Designing an antibody against a Paenibacillus TetR-like protein

The target is a TetR-like C-terminal domain-containing protein from Paenibacillus alginolyticus. Its site is mostly helical, with acidic, polar and hydrophobic patches, and the binder is an antibody Fv.

Target sequence: MLDKCIEDHLNQMILSCKFSKSYQKKITDLDEAMESLKALFVFIEDHFSFFSSMISKQKTSIFREGMLKIIKKAIQKQIDMQGINQNMDKELIINYTASAFVGTVEWWILNQMPHSPQTMAEQLADLFKRNNIFDSTKPAVKTKLP

Starting design: VH: EVQLQQSGPVLVKPGASVKISCKASGYDSTYYYIHWVRQSNGKSLEWIGRIFSWNGDTSYKHNFKDKASLTVDKSSSTAYMELHSLTSEDSAVYYCARRSVLYWGQGTTLTVSS VL: QAVVTQESALTTSPGETVTLTCRSSTGAEALALSPNWVQEKPDHLFTGLIAGPSIRLPGVPARFSGSLIGDKAALTITGAQTEDEAIYFCALLYSENWVFGGGTKLTVL

Co-folded model of the target and the binder:
């Protein structure tokens, strides 16, 4: 079954990149988080034929949902709901962040990887930093802004 | 312009070991997979294994598990394959490749001769 | 134990369209792990062509195209040229192992 093949390949991605650390504990070392993100993009690059095939086929919803599930699970463990996020809806932040990440990966693959895995990891991490999703030290956002 | 530069041809006697190098240059990532492939008798290609430079994780085709040892020196961006207990059947051209098996080095000819 | 099968040889002429095929003994898994195509020219020069099934690598001429046809992967050269005389391999990924076909020798007369 294609669904099982997709699931097995995504599980290999998790194991090869040691991405499962993101599921089990909060990563407190920014260098460790960056290294995992670089490893993820390098894995996708090395398996480009599989990923591009899954994204370009009309039956891509199973693949996209599998990717979203993996990324949401990691974000859920890493997200800090104190400080700036204190008055925000947790599920909204998780879905926003995961959708942005998966959509950016899809864009990258569909455009034949116009940036290196390192550049992708560094710039996505910077974008997430600007949104303060994983850093609770800033004050909560007042309702009049949104 | 990613380039894979391999070490030169090697002539050795049966029973010896050799170490073939593959230096990556021309791209902005220190993290990469290097795959190793050999071509025997001018035609057949056999995938030997691959190594991930991030953590040194290896995967080998089962019949090469005891024949080949893959390592990486991250500081020099150089991957190595050591081949053990060589016989004349190991005479082949050995390649490193990246992006799976899409970007190839120039090859290293190994001749095992008594 | 997967076996990847290609035609051993094909002959074409300049300007003609030729299609090389690649199939796997495990069929359905090949469709999920779309094949890569590489070209070998004299003096052991290997060049990647297609990140399967259909993505041409940068610098690969537009006359090369990849597709899936039933249970096979296909590499089509539309308007073959004399410099396309080479050996063409497909490679499939099975349980983290890459498996190559035997290669197709293309002769352009």
């Amino acid at each position: 079954m294609l669904d099982k093949c997709i699931e097995d390949h995504l599980n290999q991605m998790i194991l090869s990149c040691k991405f499962s650390k993101s599921y089990q504990k909060k990563i407190t070392d920014l260098d460790e988080a960056m290294e995992s993100l670089k490893a993820l993009f390098v894995f996708i690059e090395d398996h480009f034929s599989f990923f591009s095939s899954m994204i370009s086929k009309q039956k891509t919803s199973i693949f996209r949902e599998g990717m979203l599930k993996i990324i949401k699970k990691a974000i859920q463990k890493q997200i800090d709901m104190q400080g700036i996020n204190q008055n925000m809806d947790k599920e909204l932040i998780i879905n926003y962040t995961a959708s942005a990440f998966v959509g950016t990966v899809e864009w990258w693959i569909l455009n034949q990887m116009p940036h290196s895995p390192q550049t992708m990891a560094e710039q996505l991490a910077d974008l997430f930093k600007r949104n303060n999703i994983f850093d609770s030290t800033k004050p909560a956002v007042k309702t009049k802004l949104p | 312009e990613v380039q894979l530069q391999q070490s030169g041809p090697v002539l050795v006697k049966p029973g010896a070991s050799v170490k073939i190098s593959c230096k990556a240059s021309g791209y902005d990532s220190t993290y990469y997979y290097i795959h190793w492939v050999r071509q025997s008798n001018g035609k057949s290609l056999e995938w030997i294994g691959r190594i991930f430079s991030w953590n040194g994780d290896t995967s080998y085709k089962h019949n090469f598990k005891d024949k080949a040892s893959l390592t990486v020196d991250k500081s020099s961006s150089t991957a190595y394959m050591e081949l053990h207990s060589l016989t004349s059947e190991d005479s082949a051209v050995y390649y490193c490749a990246r992006r799976s098996v899409l970007y190839w080095g120039q090859g290293t000819t190994l001749t095992v001769s008594s | 134990q997967a076996v990847v099968t290609q035609e051993s040889a094909l002959t074409t002429s300049p300007g003609e369209t030729v299609t090389l095929t690649c199939r796997s003994s495990t069929g359905a898994e090949a469709l999920a792990l779309s094949p890569n195509w590489v070209q070998e020219k004299p003096d052991h020069l290997f060049t990647g062509l297609i990140a399967g099934p259909s993505i041409r690598l940068p610098g690969v001429p537009a006359r090369f195209s990849g597709s899936l046809i039933g249970d096979k992967a296909a590499l089509t050269i539309t308007g073959a040229q004399t410099e396309d005389e080479a050996i063409y391999f497909c490679a499939l990924l099975y349980s983290e192992n890459w498996v190559f076909g035997g290669g197709t020798k293309l002769t352009v007369l």

Numbering is sequential along each chain. Binder residues are marked heavy or light, and unmarked residues are the target's. All structures and binding outcomes here are computed rather than measured. Each mutant is made from and compared with the current lead, initially the starting design.

Might the mutant with light S34->Y, N36->H and G52->H be expected to bind more poorly? Yes, far poorer binding is expected. In the lead, light S34 in CDR-L1 hydrogen-bonds to S53, while light N36 and the backbone of light G52 bond to S49. The mutant cannot be placed reliably, perhaps because rings crowd this close approach.

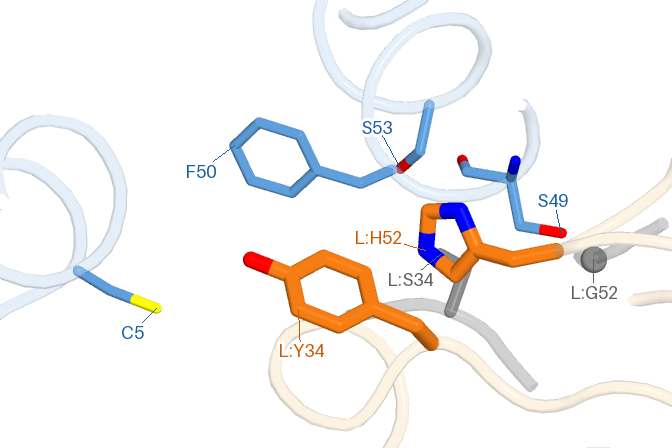
Light S34->Y and G52->H overlaid on the earlier pose near S49, F50 and S53, with old side chains gray, new ones orange and target residues blue. Throughout, dashed lines are the polar contacts of just the one model drawn; the text counts only contacts that most of the models share.

Would you classify light A51->L as affinity-enhancing, affinity-reducing or neutral? It is predicted to be neutral. Both side chains at this framework position rest against F48. Heavy R99 gains a salt bridge to E45, but hydrogen bonds to S49 and S116 disappear, so the changes may cancel.

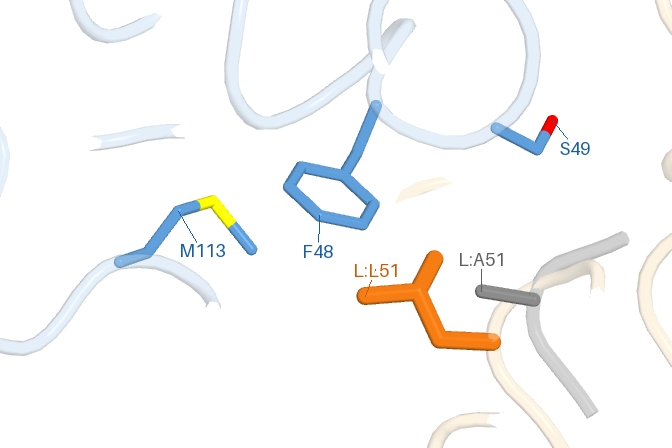
Light A51->L with F48, S49 and M113.

What does light A32->F do to the strength of the complex? Nothing notable is predicted. The CDR-L1 alanine only grazes L2, F50 and M54. Phenylalanine lies against K57 and bonds to S53 through its backbone, yet these contacts bring no clear benefit.

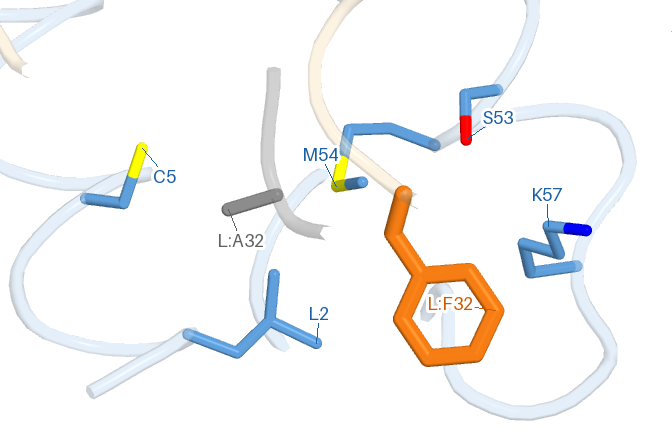
Light A32->F with L2, S53, M54 and K57.

Do heavy Y31->W and Y33->W with light L33->V tend to improve or spoil binding? They are predicted to spoil it badly. In the lead's CDR-H1, heavy Y31 bonds to E35 and touches K38, and heavy Y33 covers V42, F43 and D46. Light L33 meets F50. No dependable complex emerges for the mutant; the tryptophans may be too bulky, though no replacement is tested alone.

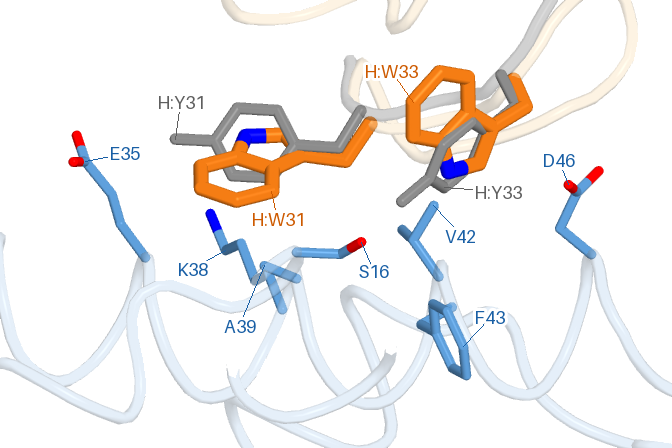
Heavy Y31->W and Y33->W with E35, K38, V42, F43 and D46.

Might light I55->K be expected to weaken binding? No, the prediction is for similar binding. The CDR-L2 isoleucine touches F48 and Q112. Lysine trades F48 for M113 and bonds to the Q112 backbone, possibly offsetting polar links lost elsewhere to E45, S49 and S116.

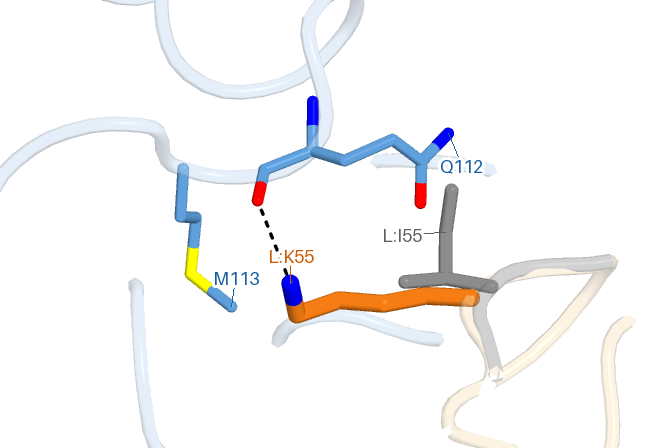
Light I55->K near Q112 and M113, with the old binder overlaid on the new pose.

Is heavy W54->Y affinity-enhancing, affinity-reducing or neutral? It is predicted to enhance affinity, and becomes the current lead. Both rings sit in CDR-H2 against C17, K18, E35 and A39. New hydrogen bonds join heavy T30 to Q118 and heavy N55 to the S16 backbone, suggesting that a smaller ring lets nearby residues settle closer.

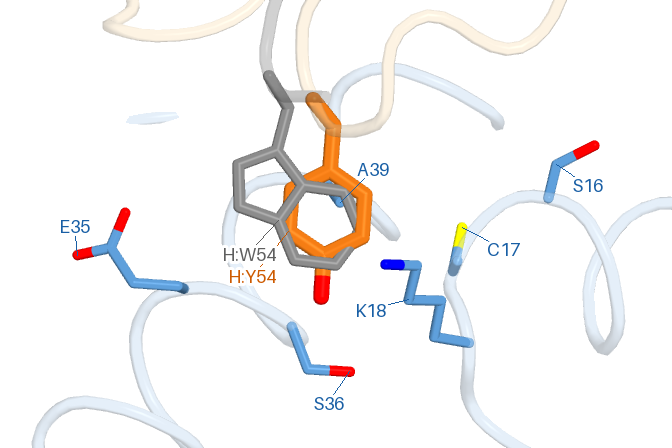
Heavy W54->Y with C17, K18, E35 and A39.

What do heavy Y31->F and F52->I with light G52->N do to the complex? They greatly weaken it in the model. Without its hydroxyl, heavy F31 loses the E35 bond, touching K38 and V42. Heavy I52 gives up the ring's hold on S16, A39 and V42, and heavy Y54 leaves C17 and K18. Light N52 still bonds to S49, so the heavy-chain losses seem the likelier cause.

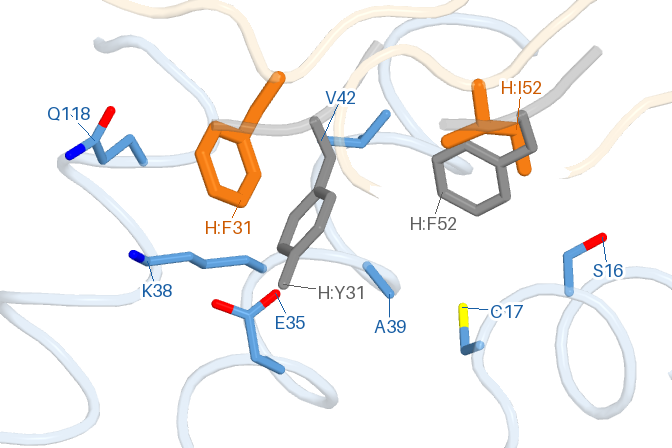
Heavy Y31->F and F52->I with S16, E35, K38, A39 and V42.

Does heavy Y54->F tend to improve or spoil binding? It seems to do neither in the prediction, so tyrosine stays. Phenylalanine keeps the contacts with C17, K18, E35 and A39, implying that the ring matters more than the hydroxyl.

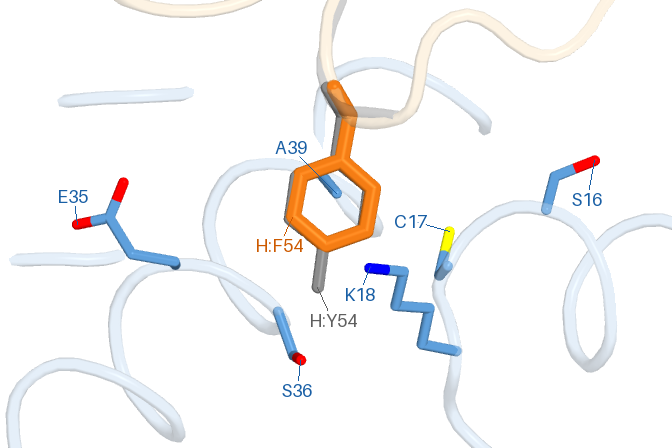
Heavy Y54->F with C17, K18, E35 and A39.

Might heavy Y33->M with light E96->K be expected to bind more poorly? No, this mutant is predicted to bind better and becomes the current lead. Flexible methionine keeps F43 and D46 while exchanging V42 for H47, and heavy Y54 adds S36. In CDR-L3, lysine touches Q12 as glutamate did. A better fit or the charge reversal could be responsible.

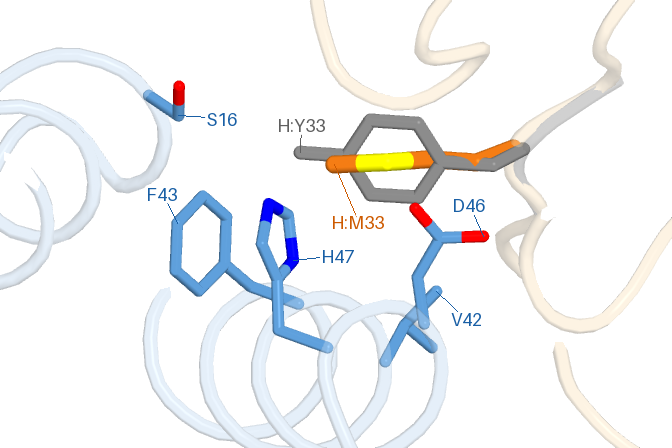
Heavy Y33->M with V42, F43, D46 and H47.

How would you classify light G52->S, I55->L and L93->D together? They are affinity-enhancing in the model, and all three enter the current lead. Light S52 keeps the backbone bond to S49, and light L55 keeps F48 and Q112. In CDR-L3, leucine only brushed H9 and H47, whereas aspartate hydrogen-bonds to both. Heavy R50 also gains a bond to Q12, and light S95 to D8. Pairing a carboxylate with histidines plausibly helps, though its share is not isolated.

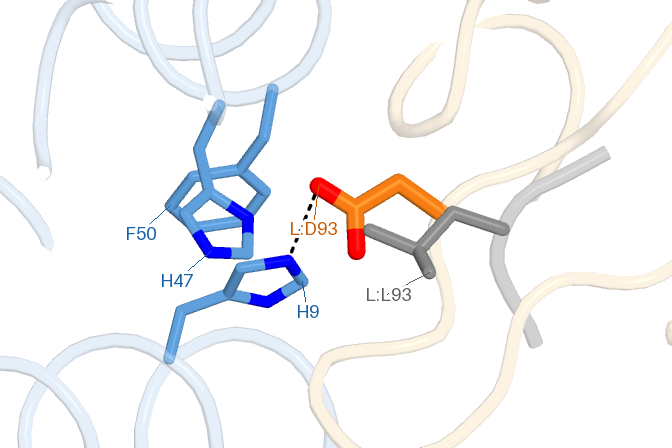
Light L93->D with H9, H47 and F50.

What do heavy T30->D and S100->R with light L31->I do to the strength of the complex? They are predicted to weaken it. Heavy D30 keeps the Q118 bonds and forms a salt bridge with K38, but sits near the like-charged E35. In CDR-H3, arginine lies along E45, D46 and F48 without serine's bonds to D46. Light I31 loses the backbone bond to K57. The salt bridge apparently cannot repay these costs.

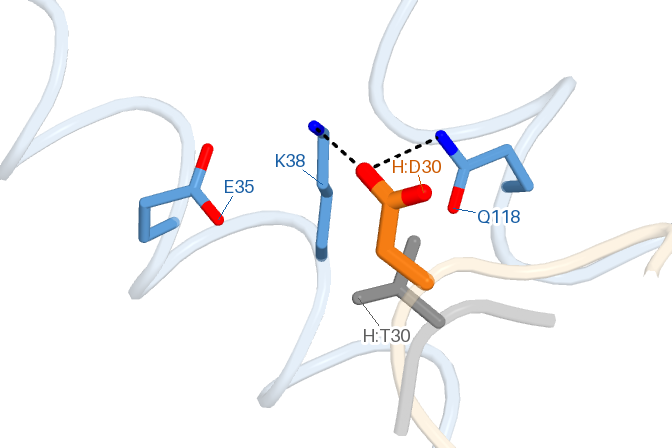
Heavy T30->D with E35, K38 and Q118.

Do heavy Y54->R with light S95->P and W98->F tend to improve or spoil binding? They tend to spoil it in the model. Arginine bonds to the C17 backbone and touches E35, but covers less than the ring did. Proline retains contact with D8 and H9 and reaches C5 and Q12, but loses the D8 bond. Light position 98 loses its faint touch on D46. Losing the heavy-chain ring is one plausible cause.

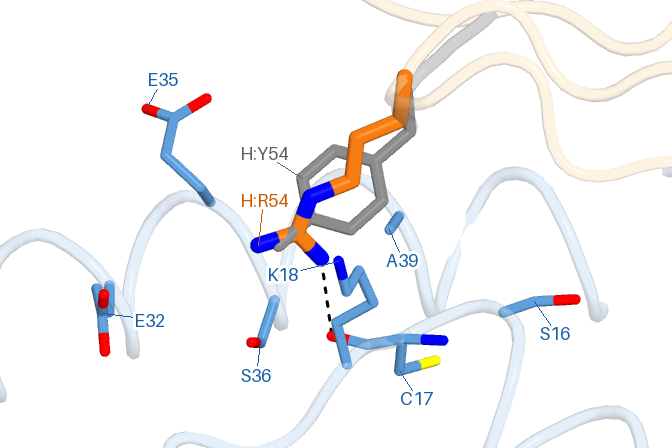
Heavy Y54->R with C17, K18, E35, S36 and A39.

Might light E29->V be expected to bind more poorly? Yes, poorer binding is expected. The CDR-L1 glutamate lies against M1 and L2, while the shorter valine makes no lasting contact. Heavy R50 also loses its bonds to Q12 and S16. Heavy D28 regains S116, hinting that the binder shifts once this edge lets go.

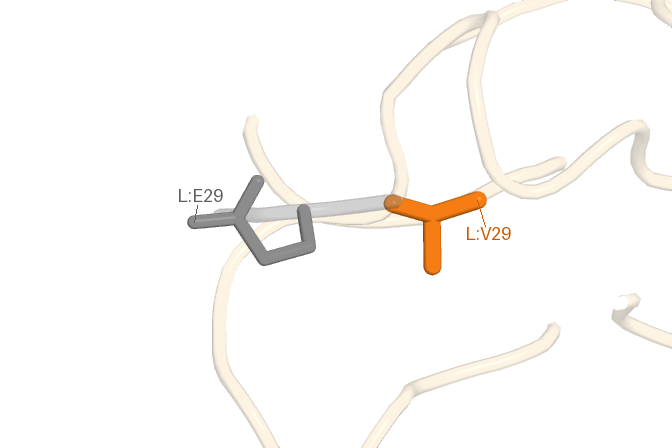
Light E29->V, with the old binder overlaid on the new pose and no target residue close enough to draw.

Is light L55->G affinity-enhancing, affinity-reducing or neutral? It is predicted to be neutral, and leucine stays. Glycine gives up F48 and only skims Q112. Together with the lysine result, this suggests that the side chain here contributes little.

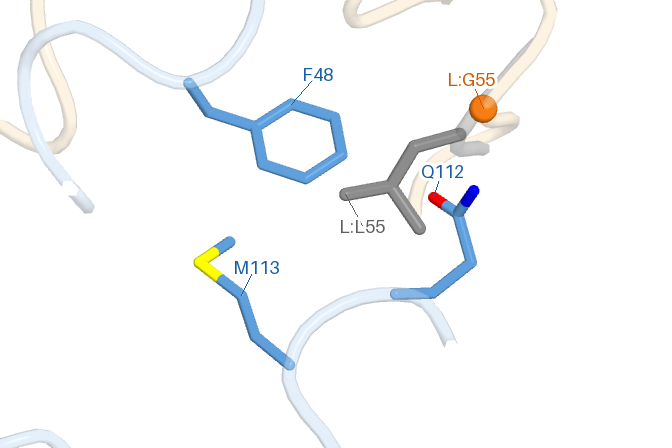
Light L55->G with F48, Q112 and M113.

What do heavy N55->F with light A51->S and L55->F do to the complex? They weaken it greatly in the prediction. Heavy F55 exchanges the S16 backbone bond for contact with S16, C17, K18 and A39, while heavy Y54 loses C17 and K18, as though the rings compete. Light S51 loosens from F48, and light F55 keeps leucine's partners.

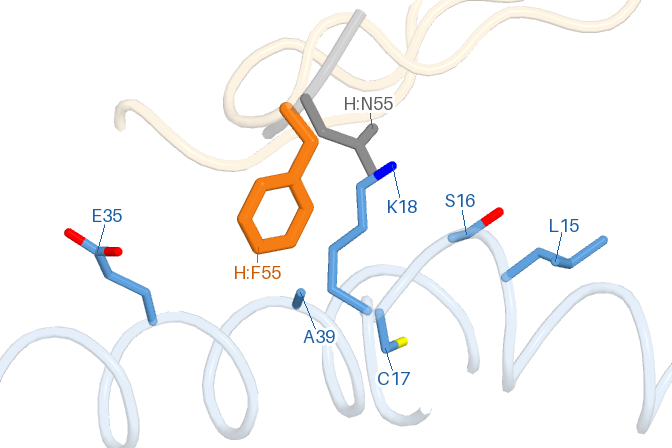
Heavy N55->F with S16, C17, K18 and A39.

Do heavy D28->S and light S95->N tend to improve or spoil binding? They are predicted to spoil it. Heavy position 28 is at the fringe near Q118 with either side chain. Light S95 bonds to the D8 backbone and nestles against D8 and H9, whereas asparagine only grazes D8, making this the likelier source of the loss.

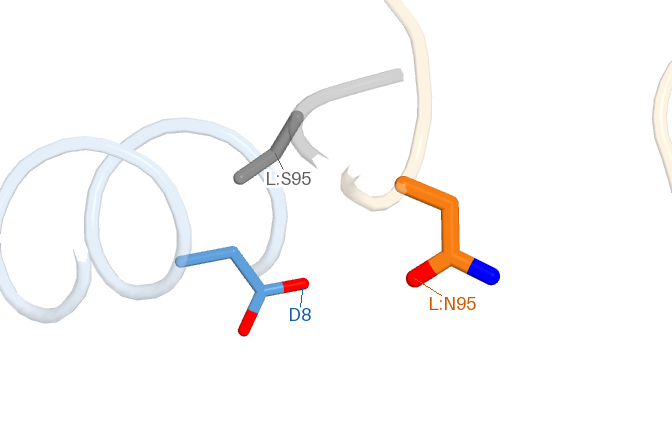
Light S95->N near D8, with the old binder overlaid on the new pose.

Might heavy R99->D with light S52->D be expected to bind more poorly? Yes, far poorer binding is expected. In the lead, heavy R99 in CDR-H3 lies against E45, and light S52 bonds to S49 through its backbone. The mutant has no reliable modelled arrangement, possibly because added negative charge is repelled by E45 and D46.

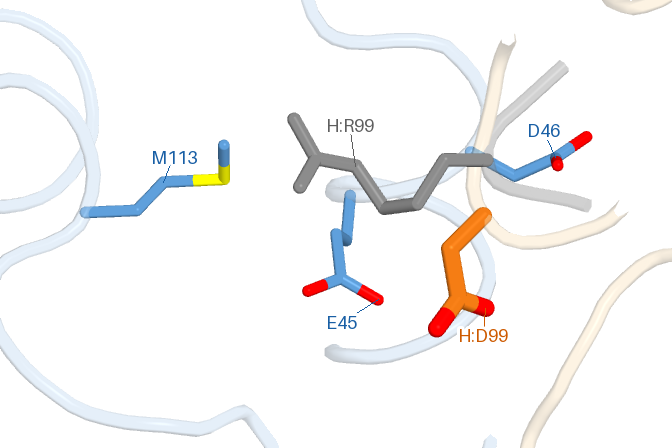
Heavy R99->D overlaid on the earlier pose near E45, D46 and M113.

The best design carries heavy Y33->M and W54->Y with light G52->S, I55->L, L93->D and E96->K. It is predicted to bind far better than the start, with a confidently modelled interface.

Final design: VH: EVQLQQSGPVLVKPGASVKISCKASGYDSTYYMIHWVRQSNGKSLEWIGRIFSYNGDTSYKHNFKDKASLTVDKSSSTAYMELHSLTSEDSAVYYCARRSVLYWGQGTTLTVSS VL: QAVVTQESALTTSPGETVTLTCRSSTGAEALALSPNWVQEKPDHLFTGLIASPSLRLPGVPARFSGSLIGDKAALTITGAQTEDEAIYFCALDYSKNWVFGGGTKLTVL

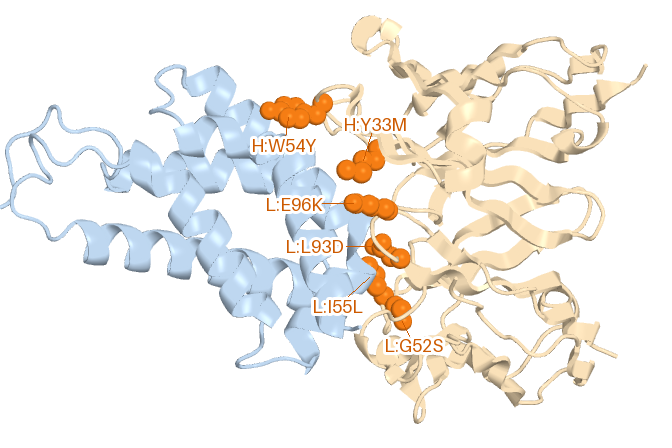
The final complex, with the target pale blue, the binder pale orange and side chains that differ from the start as orange spheres.

On the heavy chain, the predictions favor tyrosine or phenylalanine at position 54, against C17, K18, E35 and A39. Evidence from combined replacements also supports heavy F52 over A39 and V42, heavy Y31 bonding to E35, and heavy N55 bonding to S16. Near F43, E45 and D46, it favors flexible heavy M33, small heavy S100 and positive heavy R99.

On the light chain, the predictions favor keeping light E29 against M1 and L2. Combined mutants point to an aspartate at position 93 for H9 and H47, serine at 95 for D8, lysine at 96 beside Q12, and small polar residues at 34, 36 and 52 for S49 and S53. Light positions 32, 51 and 55 tolerate the single replacements tried. The predictions argue against adding bulk at close hydrogen-bonding spots, placing acids beside E35 or E45, and trading existing hydrogen bonds for extra surface contact.